Editing a minibinder against a stress-response A/B barrel protein

The target is a stress-response A/B barrel domain-containing protein from Lamiales.

Target sequence: MEGEVKHILLAKFKQGITEDQIEEYIKQYANLVNLVPSMKSFSWGKDVSIENLNEGYTHIFESTFESTQGIADYISHPDHVQYANTLLPQLEKVLVVDYKPTKVHL

Starting binder: QKLSPEEKRKIAAEMAKEAKEDGAAFLSTSFYAALREGDLEKARKYVDFLERKYRKAEKKGDLYRYRFYRSLYEDAREDFEKAKEELANQ

Computed backbone of the complex, before any changes:
């Protein structure tokens, strides 16, 4: 797959943020695929780990880009900037990593 | 707004390029992290950047950029002042 950079955002929402509000934030996040050309896909999930090693993060968001330049274009894009300013104040904590998946040929 | 969807997409691409050239794109995403860490100097740089952008847009009569940056500025300034006040009460 040539869209080979994954943008991972781990989040813990502040107390008092409702599930309906979270659902709305997620819909807005997903809509960036339609607004930001470099963002090729979006998926998310809630943590289901059982080892008690999640550091309190509850939600995982994954986006795919074709390159690190694509991420740079996304970060600076006004629709992303506006969305980030909506989302980030709602988070108690956030962790972002960007990585290029290594295809393992064994 | 009188702009078509295609015109809005073109302007957004131009604004993204401008922000990268200004070296300020990462400031928008790091602002709330800076506030959580109490790094008011770093957070202030973002507020100042937004003010410069909306004032420049106003001088040029660029209503689209003006509304965009002015709105971000007002939200960021409010959050900045709240964080500054909270830090002073520690």
């Amino acid at each position: 797959m040539e869209g080979e950079v994954k943008h991972i955002l781990l989040a813990k929402f502040k107390q008092g943020i409702t599930e309906d509000q979270i659902e709305e934030y997620i819909k807005q996040y997903a809509n960036l695929v339609n607004l930001v050309p470099s963002m090729k896909s979006f998926s998310w999930g809630k943590d289901v780990s059982i080892e008690n090693l999640n550091e309190g993060y509850t939600h995982i968001f994954e986006s795919t880009f074709e390159s690190t330049q694509g991420i740079a274009d996304y970060i600076s894009h006004p629709d992303h900037v506006q969305y980030a300013n909506t989302l980030l104040p709602q988070l108690e904590k956030v962790l972002v990593v960007d990585y290029k998946p290594t295809k393992v040929h064994l | 707004q009188k702009l078509s969807p295609e015109e809005k997409r073109k302007i957004a691409a131009e604004m993204a390029k401008e922000a990268k050239e200004d070296g300020a794109a990462f400031l928008s995403t790091s602002f709330y992290a800076a506030l959580r860490e109490g790094d008011l100097e770093k957070a202030r740089k973002y507020v100042d950047f937004l003010e410069r952008k909306y004032r420049k847009a106003e001088k040029k009569g660029d209503l689209y950029r003006y509304r965009f940056y002015r709105s971000l500025y007002e939200d960021a300034r409010e959050d900045f002042e709240k964080a500054k006040e909270e830090l002073a009460n520690q």

All structures and binding effects here are model predictions, and experiments might show something different.

The first candidate carries A16Y/L72W, and the modelled interface deteriorates. In the starting design, Ala16 on binder helix 1 rests against target Ser76, and Leu72 on binder helix 4 against target Asn85. With large aromatics at both sites, the binder has no reliable placement, perhaps because the rings need more room than these contacts allow. The starting design remains the incumbent.

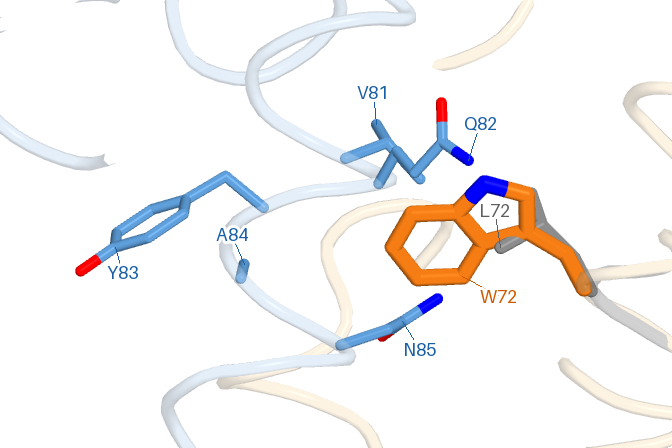
L72W overlaid on the earlier pose near target Val81, Gln82 and Asn85, with the old side chain gray, the new one orange and target residues blue. Only one of the repeated predictions is pictured each time, with dashes for its possible hydrogen bonds; some don't hold up in repeat predictions, and the text doesn't count them.

With A12I/L72I, the modelled interface deteriorates. Ala12 on binder helix 1 lies against target His77 and Pro78 in the incumbent, but the candidate's position on the target is uncertain. Isoleucine branches close to the backbone, so it may crowd position 12 or fit target Asn85 less well than leucine does.

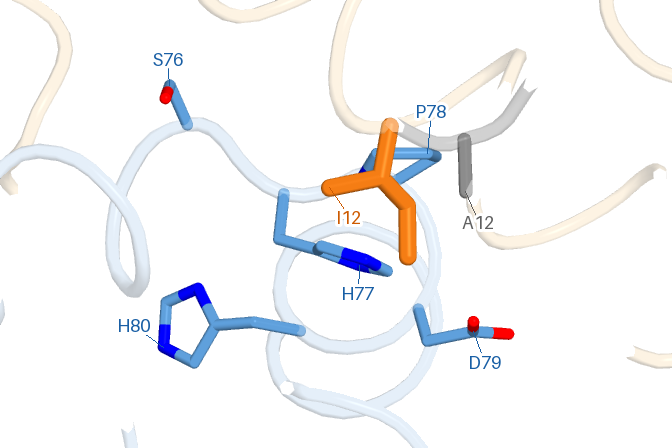
A12I overlaid on the earlier pose, beside target His77 and Pro78.

Next is M15L/F68K, for which the modelled interface deteriorates. Binder Met15 and Phe68 approach target Pro78 from helices 1 and 4, giving its ring nonpolar company. The candidate does not dock convincingly. A shorter side chain at 15 and a charged one at 68 plausibly cover the proline less well.

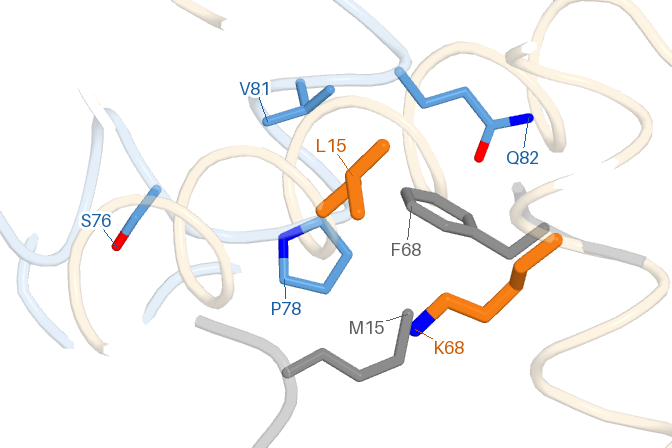
M15L/F68K on the earlier pose, around target Pro78, Val81 and Gln82.

A16M/S28Y/L72F/D79E makes the modelled interface deteriorate. Binder Ala16 and Leu72 have established contacts, while binder Ser28 only grazes target Val81 and Asn85, and binder Asp79 grazes target Pro89. Every replacement is larger, so crowding is possible, but no dependable complex emerges to show where it would occur.

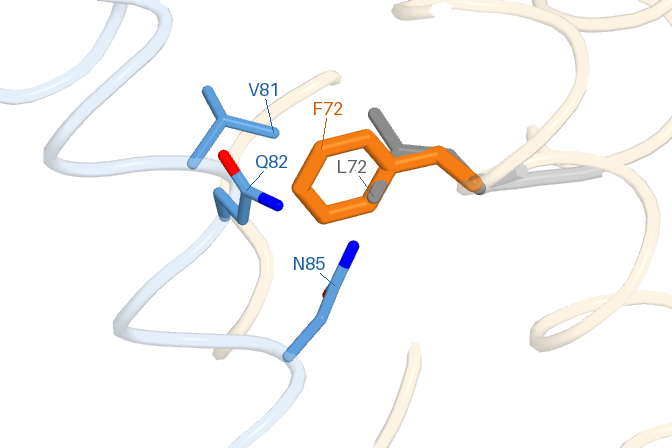
L72F on the earlier pose, near target Val81, Gln82 and Asn85.

Under M15E/L72Y, the modelled interface deteriorates. Glutamate brings a charge where methionine meets target Pro78, and tyrosine brings a rigid ring where leucine meets target Asn85. Either could be a poor match, and the binding geometry is too uncertain to assign new contacts.

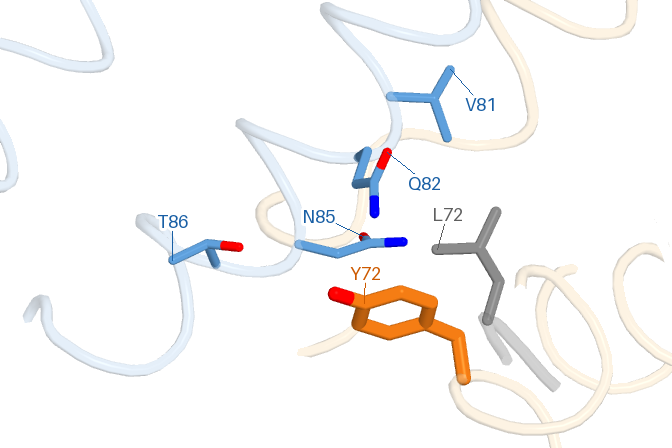
L72Y on the earlier pose, near target Gln82, Asn85 and Thr86.

The next candidate combines S28A/Y46D/F68Y/L72Q, and the modelled interface deteriorates. In the incumbent, Tyr46 on binder helix 3 hydrogen-bonds to target Asn85, which binder Ser28 and Leu72 also touch. All three change together, and aspartate is probably too short to replace the tyrosine's bond. No trustworthy pose results, so the effect of the added hydroxyl at binder position 68 cannot be read separately.

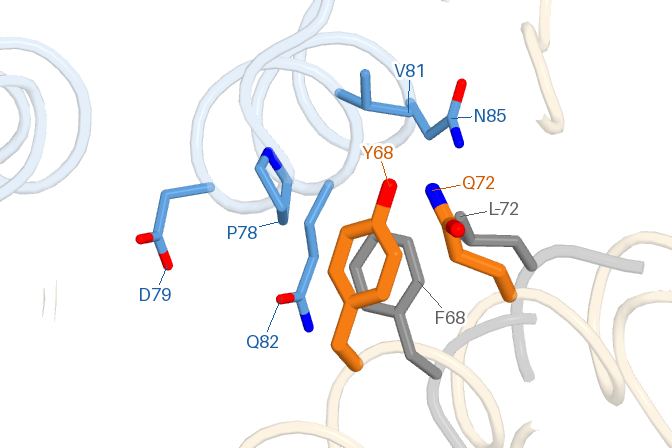
F68Y/L72Q with target Pro78, Gln82 and Asn85.

For M15D/L72Y, the modelled interface deteriorates. The binder's contacts with target Pro78 and Asn85 give way to an unresolved placement. Aspartate, like glutamate, offers little nonpolar surface to a proline, but both acids come paired with L72Y, so neither can be blamed alone.

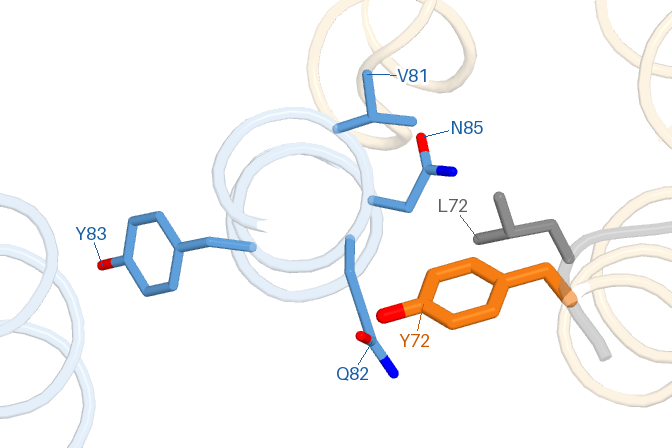
L72Y overlaid on the earlier pose, beside target Gln82, Tyr83 and Asn85.

A12I/A24V/R36K/D79S follows, and the modelled interface deteriorates. Binder Ala24 has no lasting target contact, and binder Asp79 only a faint one. Arg36 on binder helix 2 brushes target Leu88, Leu91, Glu92 and Val94. The candidate cannot be placed reliably. Extra bulk at position 12, against target His77 and Pro78, is a reasonable but unproven suspect.

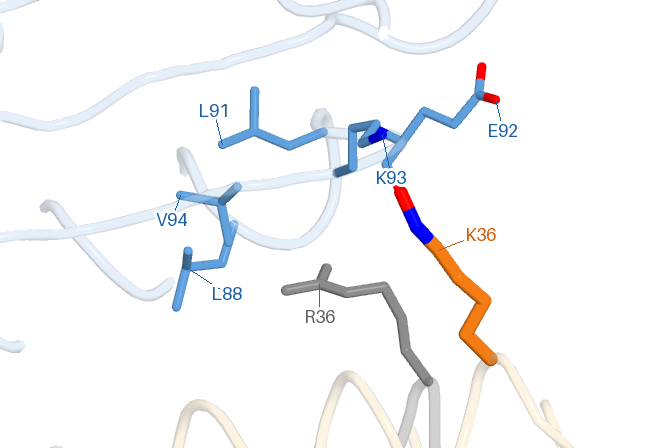
R36K with target Leu88, Leu91, Glu92 and Val94.

With F26H/F68N, the modelled interface deteriorates. Binder Phe26 lightly touches target Ile75 in the incumbent, and binder Phe68 leans on target Pro78. Both edits put more polar groups opposite nonpolar side chains, which may be why no clear docking arrangement remains.

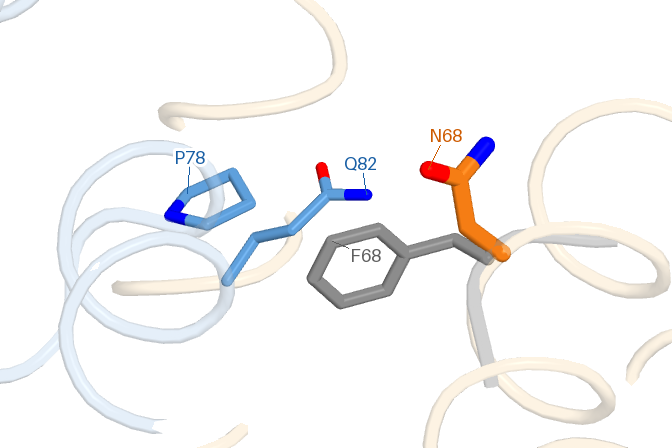
F68N on the earlier pose, next to target Pro78 and Gln82.

R36Y/L72A causes the modelled interface to deteriorate. Alanine probably cannot reach target Asn85 as binder Leu72 does, while tyrosine replaces a flexible, positive side chain near target Glu92. The resulting pose is too doubtful to tell which change matters.

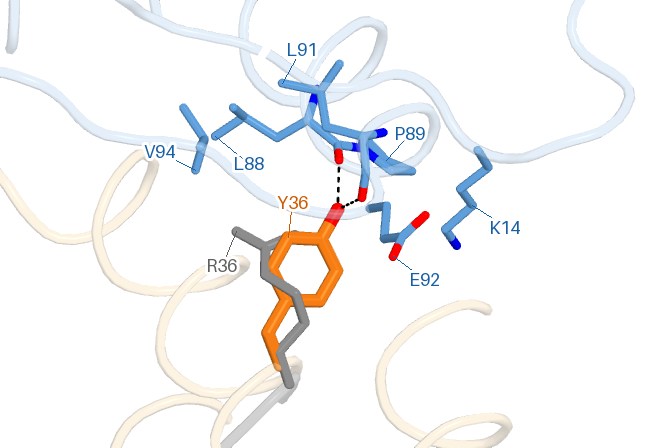
R36Y among target Lys14, Leu88, Leu91 and Glu92.

When the edits are Y32V/R36Y, the modelled interface deteriorates. Tyr32 on binder helix 2 spreads across target Asn85, Leu88 and Pro89, a span valine is unlikely to cover. That could account for the lack of a settled complex, although R36Y may contribute as well.

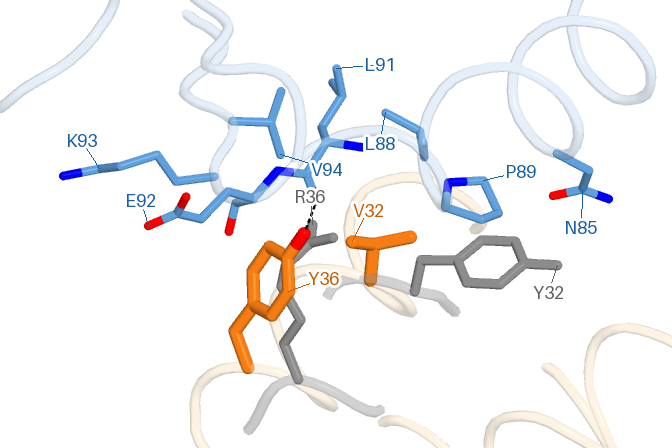
Y32V/R36Y with target Asn85, Leu88, Pro89 and Glu92.

The candidate A12F/K20H sees the modelled interface deteriorate. Lys20 on binder helix 1 forms a salt bridge with target Asp73 and lies along target Ala72 and Ser76. Histidine is shorter and mostly neutral, and phenylalanine adds considerable bulk beside target His77 and Pro78. Either might explain why the binder's placement becomes unreliable.

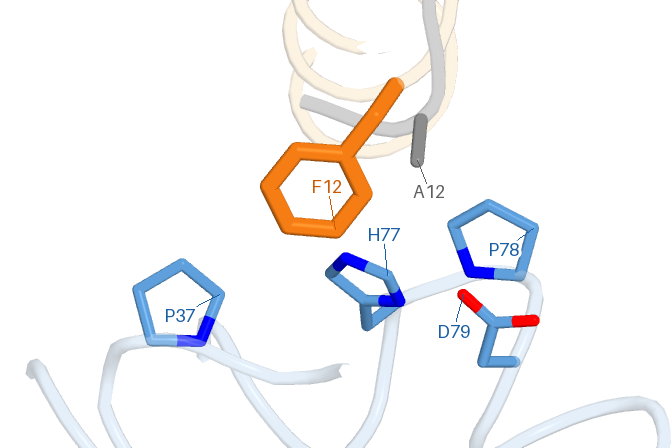
A12F on the earlier pose, near target Pro37, His77 and Pro78.

With K20R/D39N, the modelled interface improves. Binder Arg20 keeps the salt bridge to target Asp73 and trades lysine's packing for a hydrogen bond to target Ser76, as its broad guanidinium group can serve several partners. Binder Phe26 also settles against target Ile75. Position 39, in a binder loop, makes no steady contact before or after, so arginine is the likelier contributor, though it is not tested alone. This candidate becomes the incumbent.

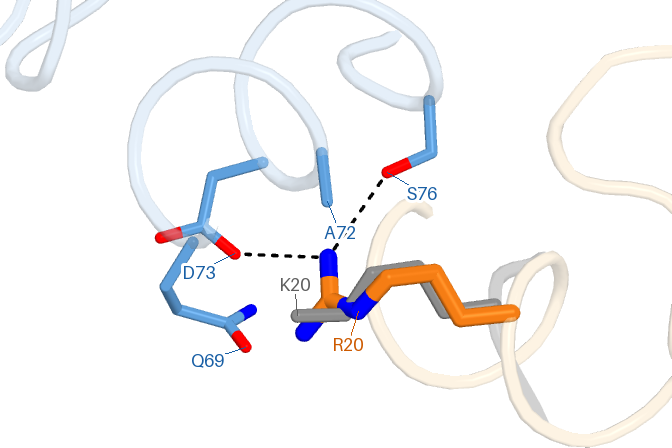
K20R with target Ala72, Asp73 and Ser76.

Next comes A19H/F68Y, and the modelled interface improves. Where binder Ala19 hardly reaches target Ser76, His19 hydrogen-bonds to that residue's backbone and sits against both it and target Pro78. Binder Tyr68 keeps the ring contact with Pro78, adds a hydrogen bond to its backbone, and shifts its other contact from target Val81 to Gln82. Elsewhere, binder Arg20 gains packing with target Ser76 and binder Leu72 with target Gln82, while binder Phe26 loses its contact with target Ile75. Rings that also donate hydrogen bonds seem to suit this stretch of accessible backbone. Both edits are carried forward.

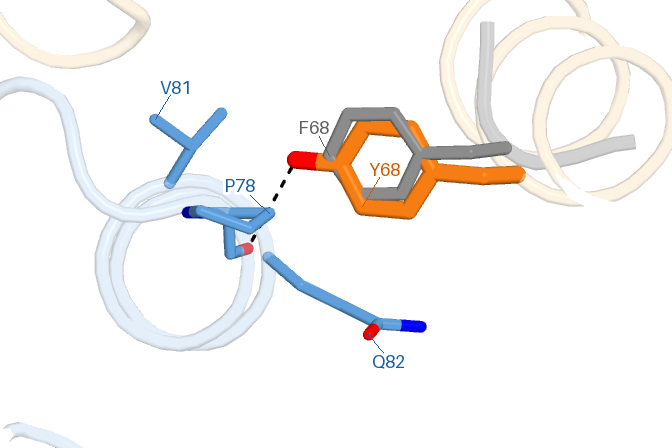
F68Y with target Pro78, Val81 and Gln82.

R20E/D79A leaves the modelled interface essentially unchanged. Binder Glu20 gives up the salt bridge and the contacts with target Ser76, and puts a negative charge near target Asp73. Binder Ala79 loses a marginal contact with target Pro89. These contacts suggest a penalty and do not explain the result, which cautions against calling the salt bridge essential. The incumbent stays, with Arg20.

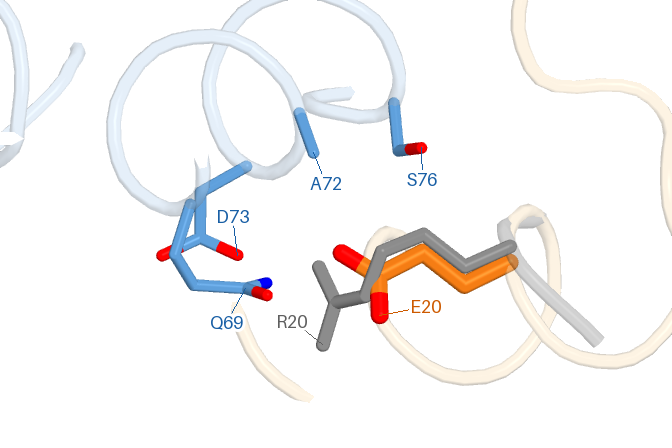
R20E beside target Ala72, Asp73 and Ser76.

Under A24S/T29Y, the modelled interface improves. On binder helix 2, Tyr29 meets target Leu88 as threonine did, possibly covering the leucine more fully with its ring. Position 24 remains without a steady partner. Binder Phe26 regains target Ile75, while binder Arg36 loses a hydrogen bond it had been making to the backbone of target Leu88. The edits are not tested separately, and both enter the incumbent.

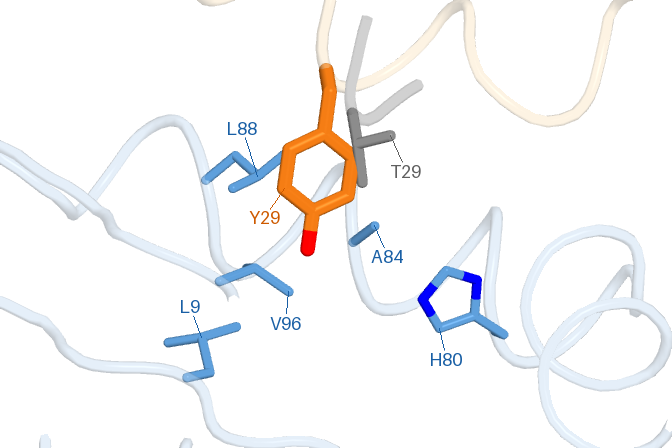
T29Y with target Leu9, His80, Ala84, Leu88 and Val96.

For A16D/Y32F/Y46F/L72M, the modelled interface deteriorates sharply. Aspartate adds size and charge where binder Ala16 lies against target Ser76. Binder Phe46 lacks the hydroxyl for a bond to target Asn85, and that residue's other partners, binder Tyr32 and Leu72, change too. No credible pose survives, so the damage could come from either region or both. The incumbent is retained.

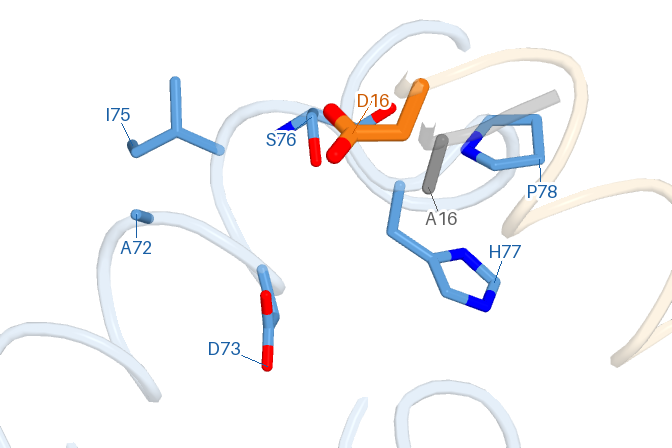
A16D on the earlier pose, near target Asp73, Ser76 and His77.

The candidate K8R/A12S/A16G/D75N makes the modelled interface improve. Binder Ser12 preserves alanine's contacts with target His77 and Pro78. Binder Gly16 replaces packing against target Ser76 with a hydrogen bond from its own backbone. Glycine usually costs helix stability, but dropping the methyl group may allow a closer approach here. Binder positions 8 and 75 have no stable target contacts in either form. All four edits pass to the incumbent, with their individual shares unknown.

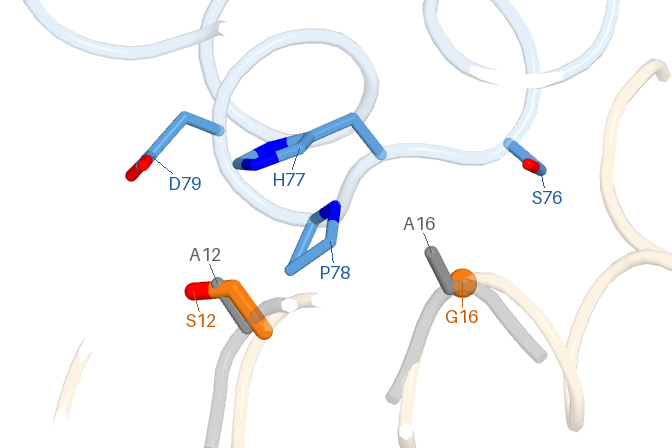
A12S/A16G with target Ser76, His77 and Pro78.

With R20V/Y32I, the modelled interface deteriorates greatly. Binder Val20 has no salt bridge to target Asp73 and only skims target Ser76. Binder Ile32 keeps target Leu88 and Pro89 but loses Asn85. Packing also disappears between binder Ala25 and target Ser76, and between binder Phe26 and target Ile75. Since the candidate with Glu20 tolerates losing the salt bridge, the cause may be valine's short, branched shape, the missing ring at 32, or both. Neither edit is kept.

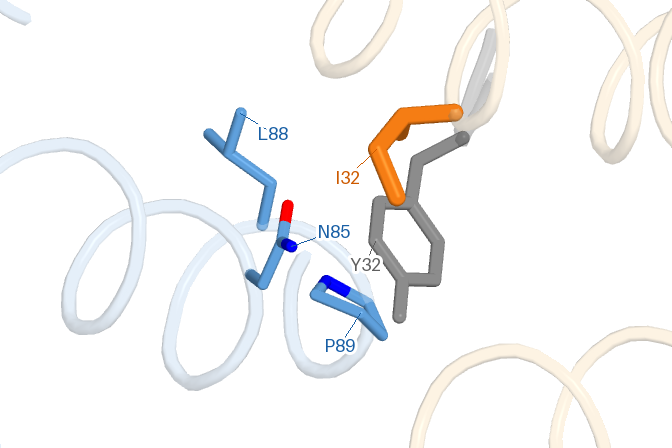
Y32I with target Asn85, Leu88 and Pro89.

The best design overall carries K8R/A12S/A16G/A19H/K20R/A24S/T29Y/D39N/F68Y/D75N. Its modelled interface is far better than that of the starting design and is predicted with confidence.

Final binder: QKLSPEERRKISAEMGKEHREDGSAFLSYSFYAALREGNLEKARKYVDFLERKYRKAEKKGDLYRYRYYRSLYENAREDFEKAKEELANQ

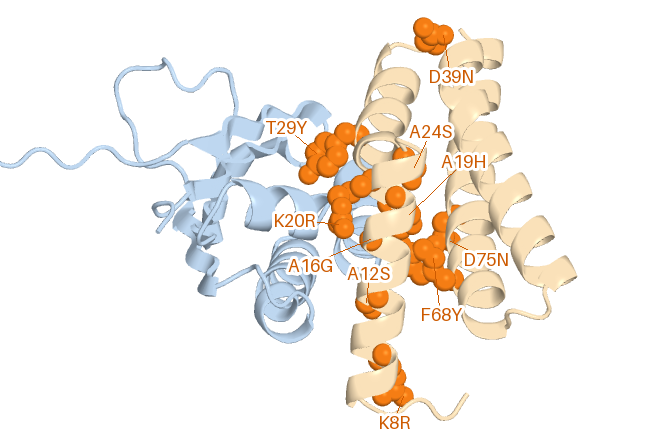
The whole final complex, with the target pale blue, the binder pale orange and side chains that differ from the start as orange spheres.

The predictions favor a binder that fits closely around target Ser76 and Pro78. Small residues suit binder positions 12 and 16, here serine and glycine, alongside the nonpolar Met15 against the proline. Binder His19 and Tyr68 supply rings that both pack and hydrogen-bond to the target backbone. Binder Arg20 links target Asp73 and Ser76, although its positive charge appears dispensable, and binder Ala25 and Phe26 give target Ile75 a nonpolar surface.

Around target Asn85, the predictions favor hydroxyl groups from binder Ser28 and Tyr46, with binder Leu72 lying across target Gln82 and Asn85. Aromatic side chains suit the neighboring patch, where binder Tyr29 covers target Leu88 and binder Tyr32 spans target Asn85, Leu88 and Pro89. The long binder Arg36 hydrogen-bonds to the backbone of target Leu91.

The predictions disfavor candidates with bulk at binder positions 12 or 16, acids at 15 or 16, or loss of the ring at 32 or 68. Every candidate that replaces binder Tyr46 or Leu72 also fares worse. Because all edits come in combinations, these preferences are inferred from recurring patterns, and an edit such as F68Y can belong to a losing candidate in one setting and a winning one in another.